The target was the 4a-hydroxytetrahydrobiopterin dehydratase from Ottowia: MSTLPGWRTTTLNAAPAIEKHWRLPGFRQAMALAQAVADLAEQLNHHPDLLVSYGHCTVRWTTHDAGGVTALDLDAARHTDALAERLGATAHTA

The starting binder was a nanobody, numbered here sequentially along its chain: QVQLVESGGGLVQAEGSLRLSCLVSGDDFSLAILGWYRQAPGKQREFVARILMSGTTYYADSVRGRFTISKDNSKKTLYLQMGSLQPEDTAVYYCRLYSYGSYWGQGTQVTVSS

The predicted pose of the binder on its target:
């Protein structure tokens, strides 16, 4: 994942995935990022796991039918980064 | 403030070729999902082709192998190279930009005569 800073492979799930954590000023802003990613997911017909808490949004991409991370997940991650930057989110290494 | 302007449409004989262009003004071109859609008379608008930020492309089955979507980030221009055109390809072709919102061009007419 040569162009995906801050995205980490999770190896503890039933299937491999990539995930990234974002920091935002509050809950409403974290929800706004989650909504933007949801809209992206609809455009791609491919959907992530989302976790929103106060000031944080976590996005996880994987392809369940393939049993792991595919090129589509990498593309989705790149688009997620662009959305997060536009919304003023900062990457957060958990 | 995003505006999309299509060009390159026209009348062409069956088996002919056309290249459509979509010039994008505004900031989001290189970060966007870009695509082409078409609407034939009496039909609903349908997906033709899509290109992602990475350059990965997707095509409707009806055009796969005949059409090629591409983009030039420096010129902020999206292209559709259409080959082996048939009368059923006759439609108004629309470009679309999706980034944080969805934007459409006004369309360009493609007419394929037999």
């Amino acid at each position: 994942m040569s162009t995906l800073p801050g995205w980490r492979t999770t190896t503890l799930n039933a299937a491999p995935a990539i995930e990234k954590h974002w920091r935002l000023p509050g809950f409403r802003q974290a929800m706004a990022l989650a909504q933007a990613v949801a809209d992206l997911a609809e455009q791609l017909n491919h959907h992530p796991d989302l976790l929103v808490s106060y000031g944080h949004c976590t996005v996880r991409w994987t392809t369940h039918d393939a049993g792991g991370v595919t090129a589509l997940d990498l593309d989705a991650a790149r688009h997620t980064d662009a959305l997060a930057e536009r919304l003023g989110a900062t990457a957060h290494t958990a | 403030q995003v505006q999309l302007v299509e060009s390159g449409g026209g009348l062409v004989q069956a088996e002919g070729s056309l290249r459509l262009s979509c010039l994008v003004s505004g900031d989001d071109f290189s970060l966007a999902i870009l695509g082409w859609y078409r609407q034939a008379p009496g039909k609903q608008r349908e997906f033709v082709a899509r290109i992602l930020m990475s350059g990965t492309t997707y095509y409707a089955d009806s055009v796969r192998g005949r059409f090629t979507i591409s983009k030039d980030n420096s010129k902020k221009t999206l292209y559709l190279q259409m080959g082996s055109l048939q009368p059923e390809d006759t439609a108004v072709y629309y470009c679309r930009l999706y980034s944080y919102g969805s934007y459409w061009g006004q369309g360009t007419q493609v007419t394929v005569s037999s």

The site was a helical surface of the target, made up of Ala36, Asp39, Leu40, Gln43 and Leu44 along one stretch and Leu72, Asp75, Arg78, His79, Ala82, Leu83, Arg86 and Leu87 along another. All structures and effects on binding were inferred computationally, and none was measured. Each design was built on and compared with the reference, the best sequence up to that point.

The first design changed the binder's Ser54, in CDR2, to Ile. The starting nanobody had no reliable docking position, so the serine had no assignable contacts. Following this mutation, predicted binding was reduced. The placement stayed uncertain, leaving no structural explanation.

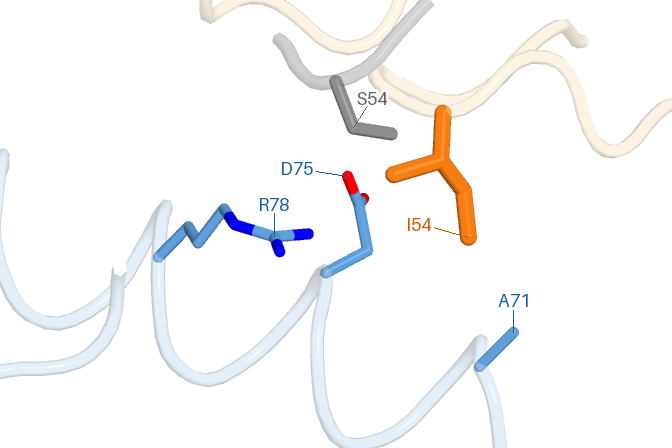
Ser54 to Ile near target Ala71, Asp75 and Arg78, with the old side chain in gray, the new one in orange and target residues in blue. Only one of the repeated predictions is pictured each time, with dashes for its possible hydrogen bonds; a bond that most other predictions lack is treated as absent in the text.

The next design took the same serine to Asn, keeping it polar. This version was predicted to bind more loosely, again without a settled pose, so polarity alone was apparently not enough.

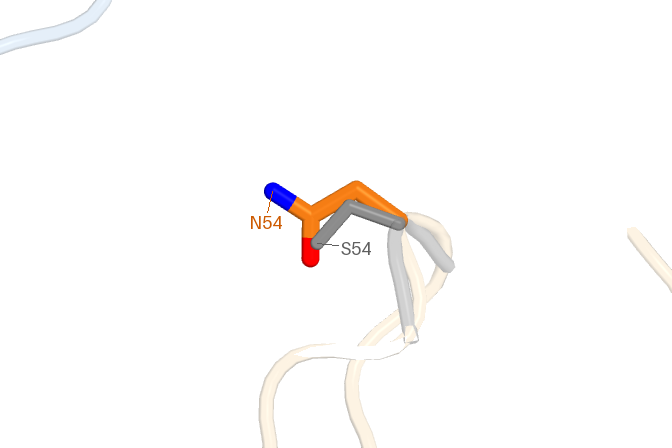
Ser54 to Asn, with the old binder laid onto the new pose and no target residue close enough to draw.

Ser54 to Thr retained the hydroxyl and added a methyl group. Under this mutation, computed affinity moved downward. The docking remained unresolved, but all three replacements were larger than serine, which hinted at limited room.

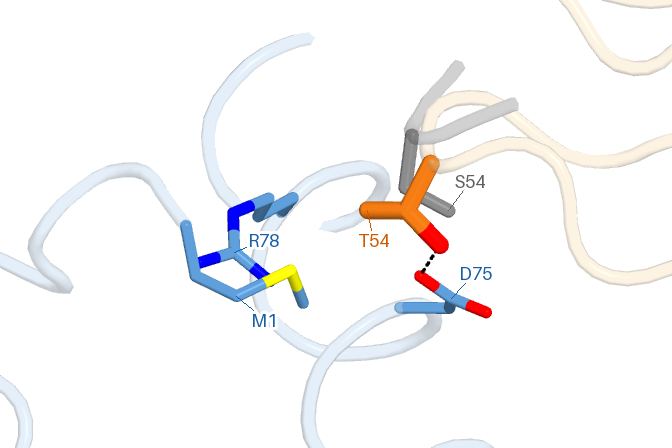
Ser54 to Thr, with target Met1, Asp75 and Arg78.

Next door in CDR2, Met53, also without known partners, was changed to Phe. The predicted verdict was reduced binding. With no trustworthy pose, I could not tell why the rigid ring did less well than the flexible chain.

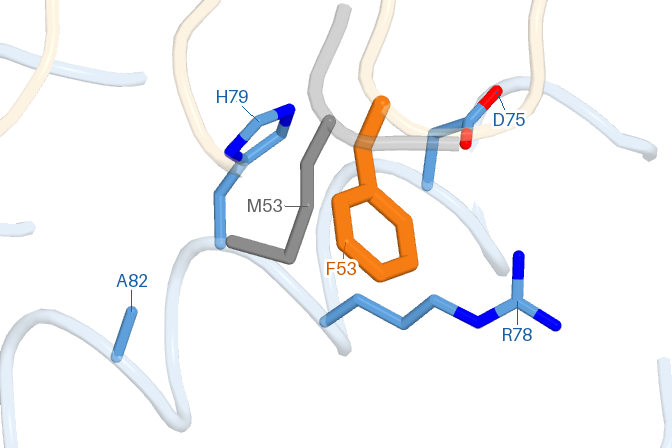
Met53 to Phe, with target Asp75, Arg78, His79 and Ala82.

In CDR3, Tyr98 to Lys exchanged an aromatic residue of undefined contacts for a positive charge. With lysine in place, modelled binding fell. The nanobody still lacked a convincing position, so the cause was unclear.

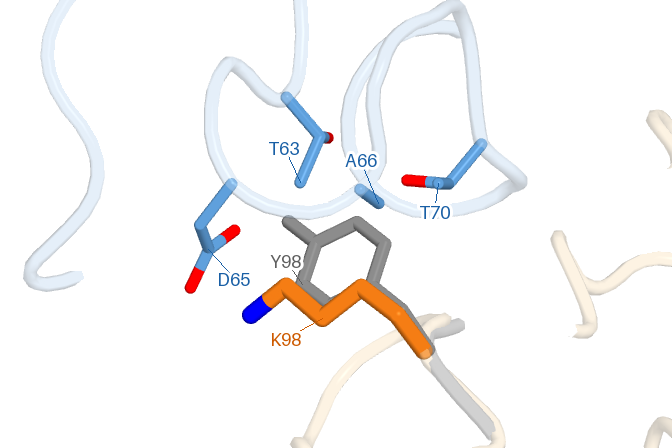
Tyr98 to Lys, with the old binder laid onto the new pose and target Thr63, Asp65, Ala66 and Thr70 drawn.

Tyr100, another CDR3 residue with no established partners, was changed to Leu. The binder was now expected to bind better, and this became the reference. A well-defined complex appeared, with Leu100 resting against the target's Arg86 and Leu87. A compact aliphatic group probably suited the leucine and the hydrocarbon stem of the arginine better than a long phenolic ring did.

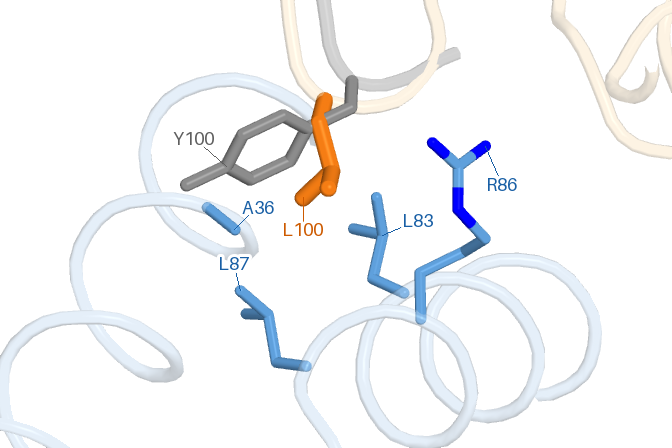
Tyr100 to Leu, with target Ala36, Leu83, Arg86 and Leu87.

That Leu100, lying against Arg86 and Leu87, was then trimmed to Ala. Following the truncation, predicted binding was sharply reduced. The defined pose disappeared, suggesting that removing tyrosine's bulk was only part of the story and that the position needed enough hydrocarbon to reach the target.

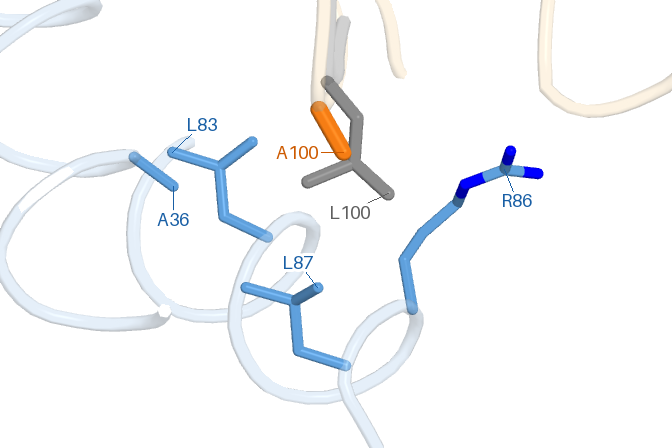
Leu100 to Ala, with target Ala36, Leu83, Arg86 and Leu87.

Tyr98 to Phe removed a single hydroxyl. In the reference, the tyrosine lay against the target's Asp39, Leu40 and Gln43 and hydrogen-bonded to the backbone of Ala36 and Leu40. The mutant was predicted to bind more tightly, and Phe98 was carried forward. It kept all three packing partners and gave up the hydrogen bonds. Helical backbone groups are largely paired already, so the hydroxyl may have earned too little to repay its burial.

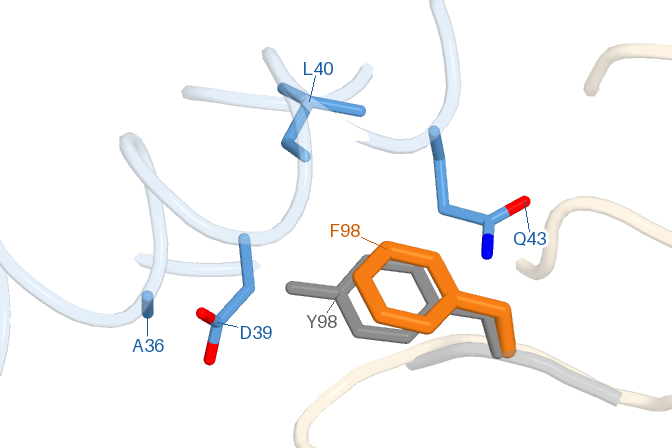
Tyr98 to Phe, with target Ala36, Asp39, Leu40 and Gln43.

In CDR2, Arg50, which hydrogen-bonded to the backbone of the target's Gln43, was changed to Gln. Under this mutation, computed affinity moved upward, and the design became the reference. Gln50 bonded to the side chain of Gln43 instead. Two amides pair readily, and the shorter, neutral residue probably avoided the cost of confining a charge at the interface.

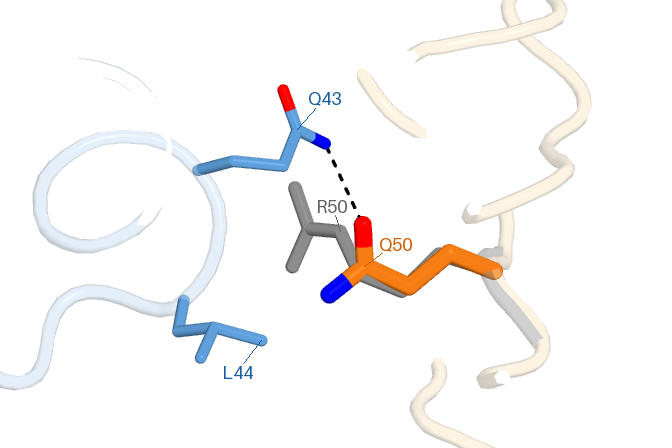
Arg50 to Gln, with target Gln43 and Leu44.

Ile33 in CDR1 sat against the target's Gln43, Leu44 and His79, spanning both stretches of the site, and was enlarged to Phe. The predicted verdict was greatly reduced binding. No dependable pose remained, most likely because the ring did not fit the space that isoleucine had filled.

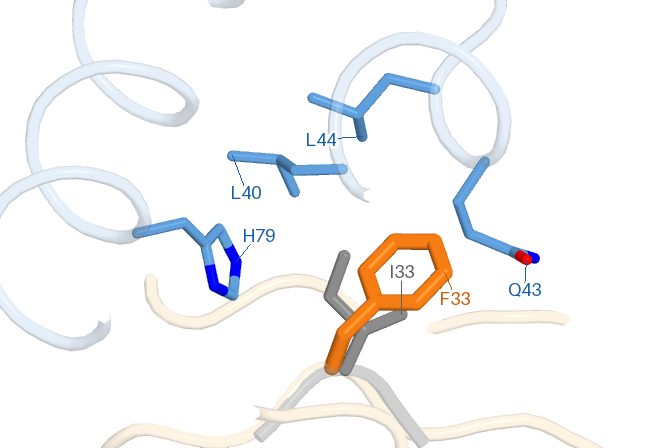
Ile33 to Phe, with target Leu40, Gln43, Leu44 and His79.

Met53 was then changed to His. The methionine lay along the target's Arg78 and His79, and a backbone hydrogen bond also joined it to His79. With histidine in place, modelled binding fell steeply. The hydrogen bond and the contact with Arg78 survived, but the packing against His79 was lost. Taken with the earlier Phe result, this suggested that a flexible, nonpolar chain followed the surface better than a ring could.

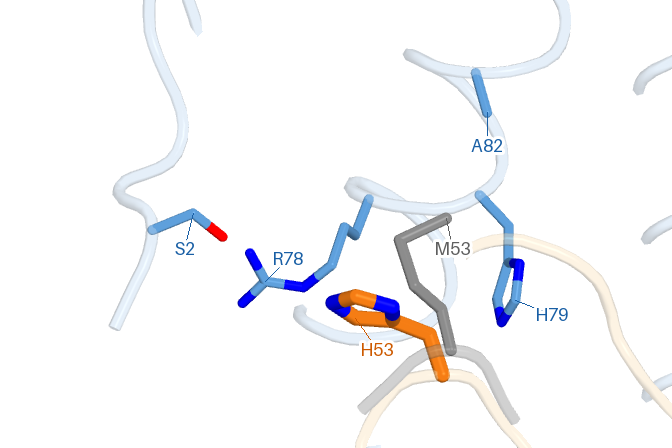
Met53 to His, with target Ser2, Arg78, His79 and Ala82.

Leu52 in CDR2, which touched the target's Leu44 and Asp75, was swapped for its isomer Ile. The binder was expected to bind worse for it. Ile52 still met Asp75 but no longer reached Leu44, so moving the branch closer to the backbone seemed to have cost a useful hydrophobic contact.

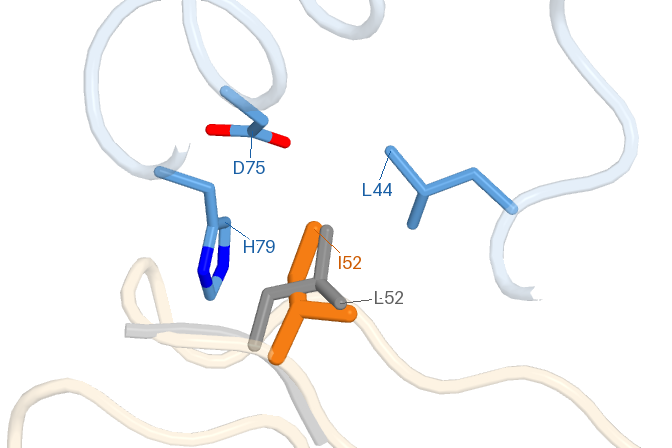
Leu52 to Ile, with target Leu44, Asp75 and His79.

Ser99 in CDR3, hydrogen-bonded to the target's Arg86, was changed to Asp. Following this mutation, predicted binding was reduced, even though Asp99 formed a salt bridge with the arginine. The contacts did not explain the loss, although a carboxylate costs more to strip of water than a hydroxyl does.

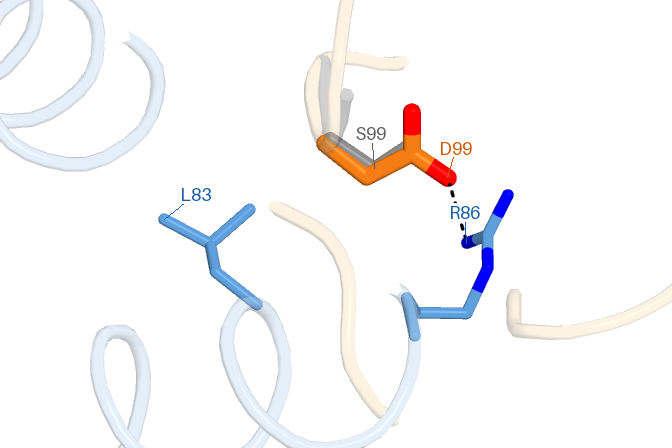
Ser99 to Asp, with target Leu83 and Arg86.

Arg96, at the base of CDR3, hydrogen-bonded to the target's Gln43 and was changed to Lys. This design was predicted to bind more tightly and became the reference. Lys96 kept the bond to Gln43, while the binder's Leu100 gave up a contact with the target's Leu83. Nothing in those contacts accounted for the gain, but the smaller charged group may have fitted more easily among the residues gathered around Gln43.

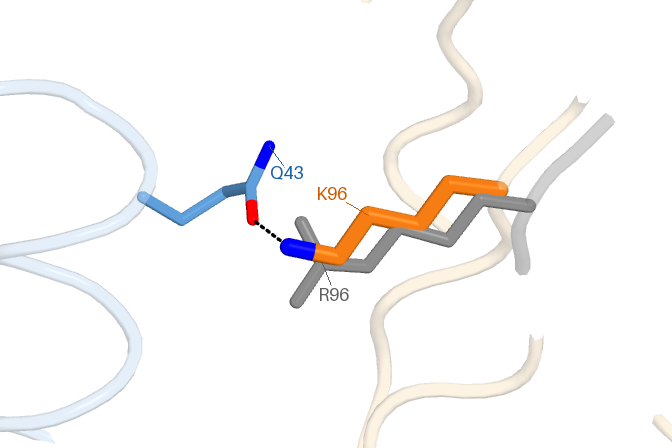
Arg96 to Lys, with target Gln43.

Leu100, still against the target's Arg86 and Leu87, was changed to Lys. Under this mutation, computed affinity moved far downward. Lys100 touched the same two residues, so the trouble was probably chemical: it brought a positive charge next to an arginine and offered Leu87 a less hydrophobic partner.

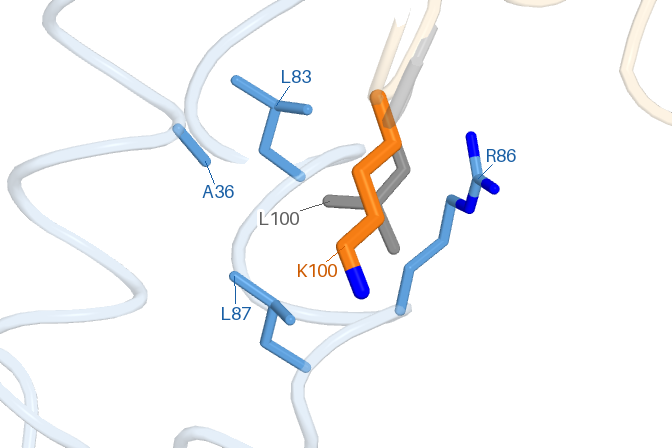
Leu100 to Lys, with target Ala36, Leu83, Arg86 and Leu87.

Asp27 in CDR1, which formed a salt bridge with the target's Arg86, was changed to Leu. The predicted verdict was much weaker binding. The nanobody could no longer be placed with confidence, implying that the charge pair helped to anchor it. It may also have explained why Asp99 had not helped, since Arg86 already had an acidic partner.

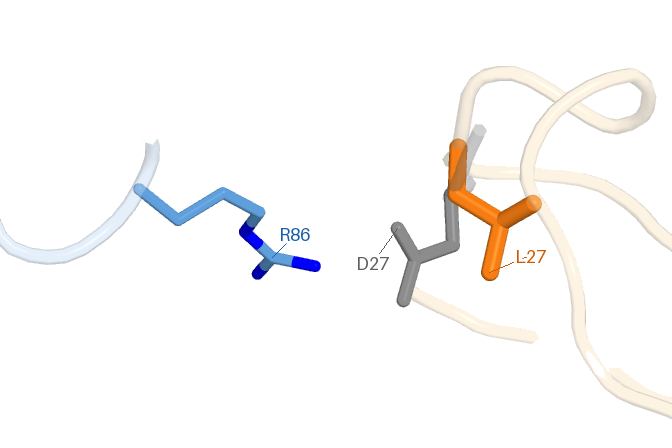
Asp27 to Leu, with the variant laid onto the earlier design's pose and target Arg86 drawn.

Gln50, hydrogen-bonded to the side chain of the target's Gln43, was returned to Arg, this time alongside Lys96. With arginine in place, modelled binding fell sharply. Arg50 went back to the backbone of Gln43, and although the binder's Leu100 regained Leu83, its Ile33 lost contact with Gln43. The long, charged side chain appeared to disturb the packing there, consistent with the earlier comparison at this position.

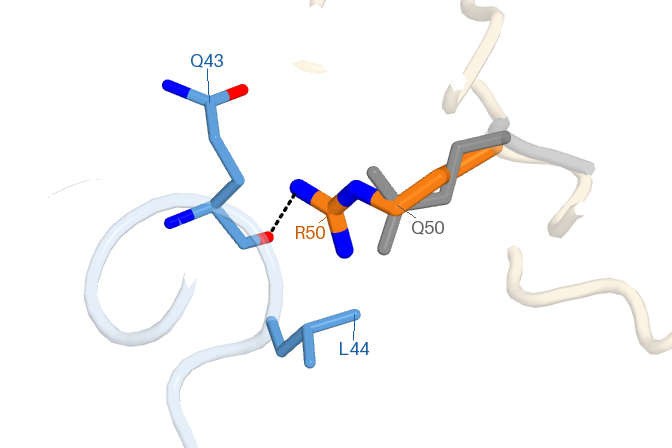
Gln50 to Arg, with target Gln43 and Leu44.

The best design overall combined Tyr100 to Leu, Tyr98 to Phe, Arg50 to Gln and Arg96 to Lys. It had a confidently modelled interface and was predicted to bind far better than the starting nanobody.

Its sequence was: QVQLVESGGGLVQAEGSLRLSCLVSGDDFSLAILGWYRQAPGKQREFVAQILMSGTTYYADSVRGRFTISKDNSKKTLYLQMGSLQPEDTAVYYCKLFSLGSYWGQGTQVTVSS

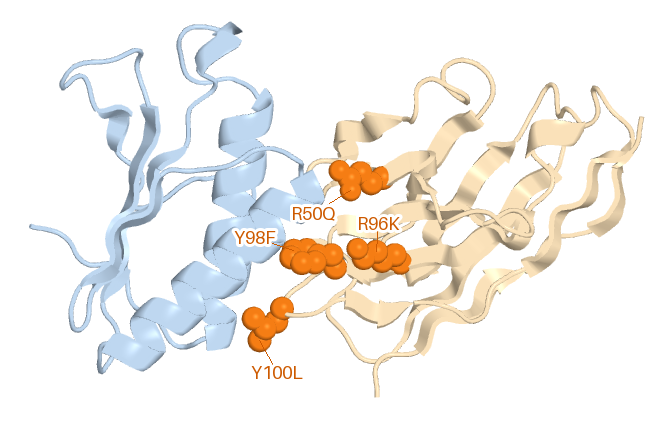
The whole final complex, with the target in pale blue, the binder in pale orange and side chains that differ from the start as orange spheres.

Against this target, the predictions favored closely fitted nonpolar side chains: Leu100 on the target's Arg86 and Leu87, Phe98 on Asp39, Leu40 and Gln43, Ile33 on Gln43, Leu44 and His79, Leu52 on Leu44 and Asp75, and Met53 on Arg78 and His79. Around the target's Gln43 they favored hydrogen bonds from Gln50 and Lys96, accompanied by the framework's Tyr37, which was never varied. The target's Arg86 was best served by an acid at binder position 27 and a neutral serine at 99. Hydroxyls from Ser54 and Thr56 met the target's Asp75, and the backbone at Leu31 and Met53 bonded to His79.

The predictions disfavored rings at binder positions 33 and 53, arginine at 50 and 96, isoleucine at 52, a hydroxyl on the ring at 98, an extra acid at 99, loss of the acid at 27, and a tiny, aromatic or positively charged residue at 100. They also went against enlarging Ser54 or putting lysine at 98, although those were tested only before the nanobody had a defined pose.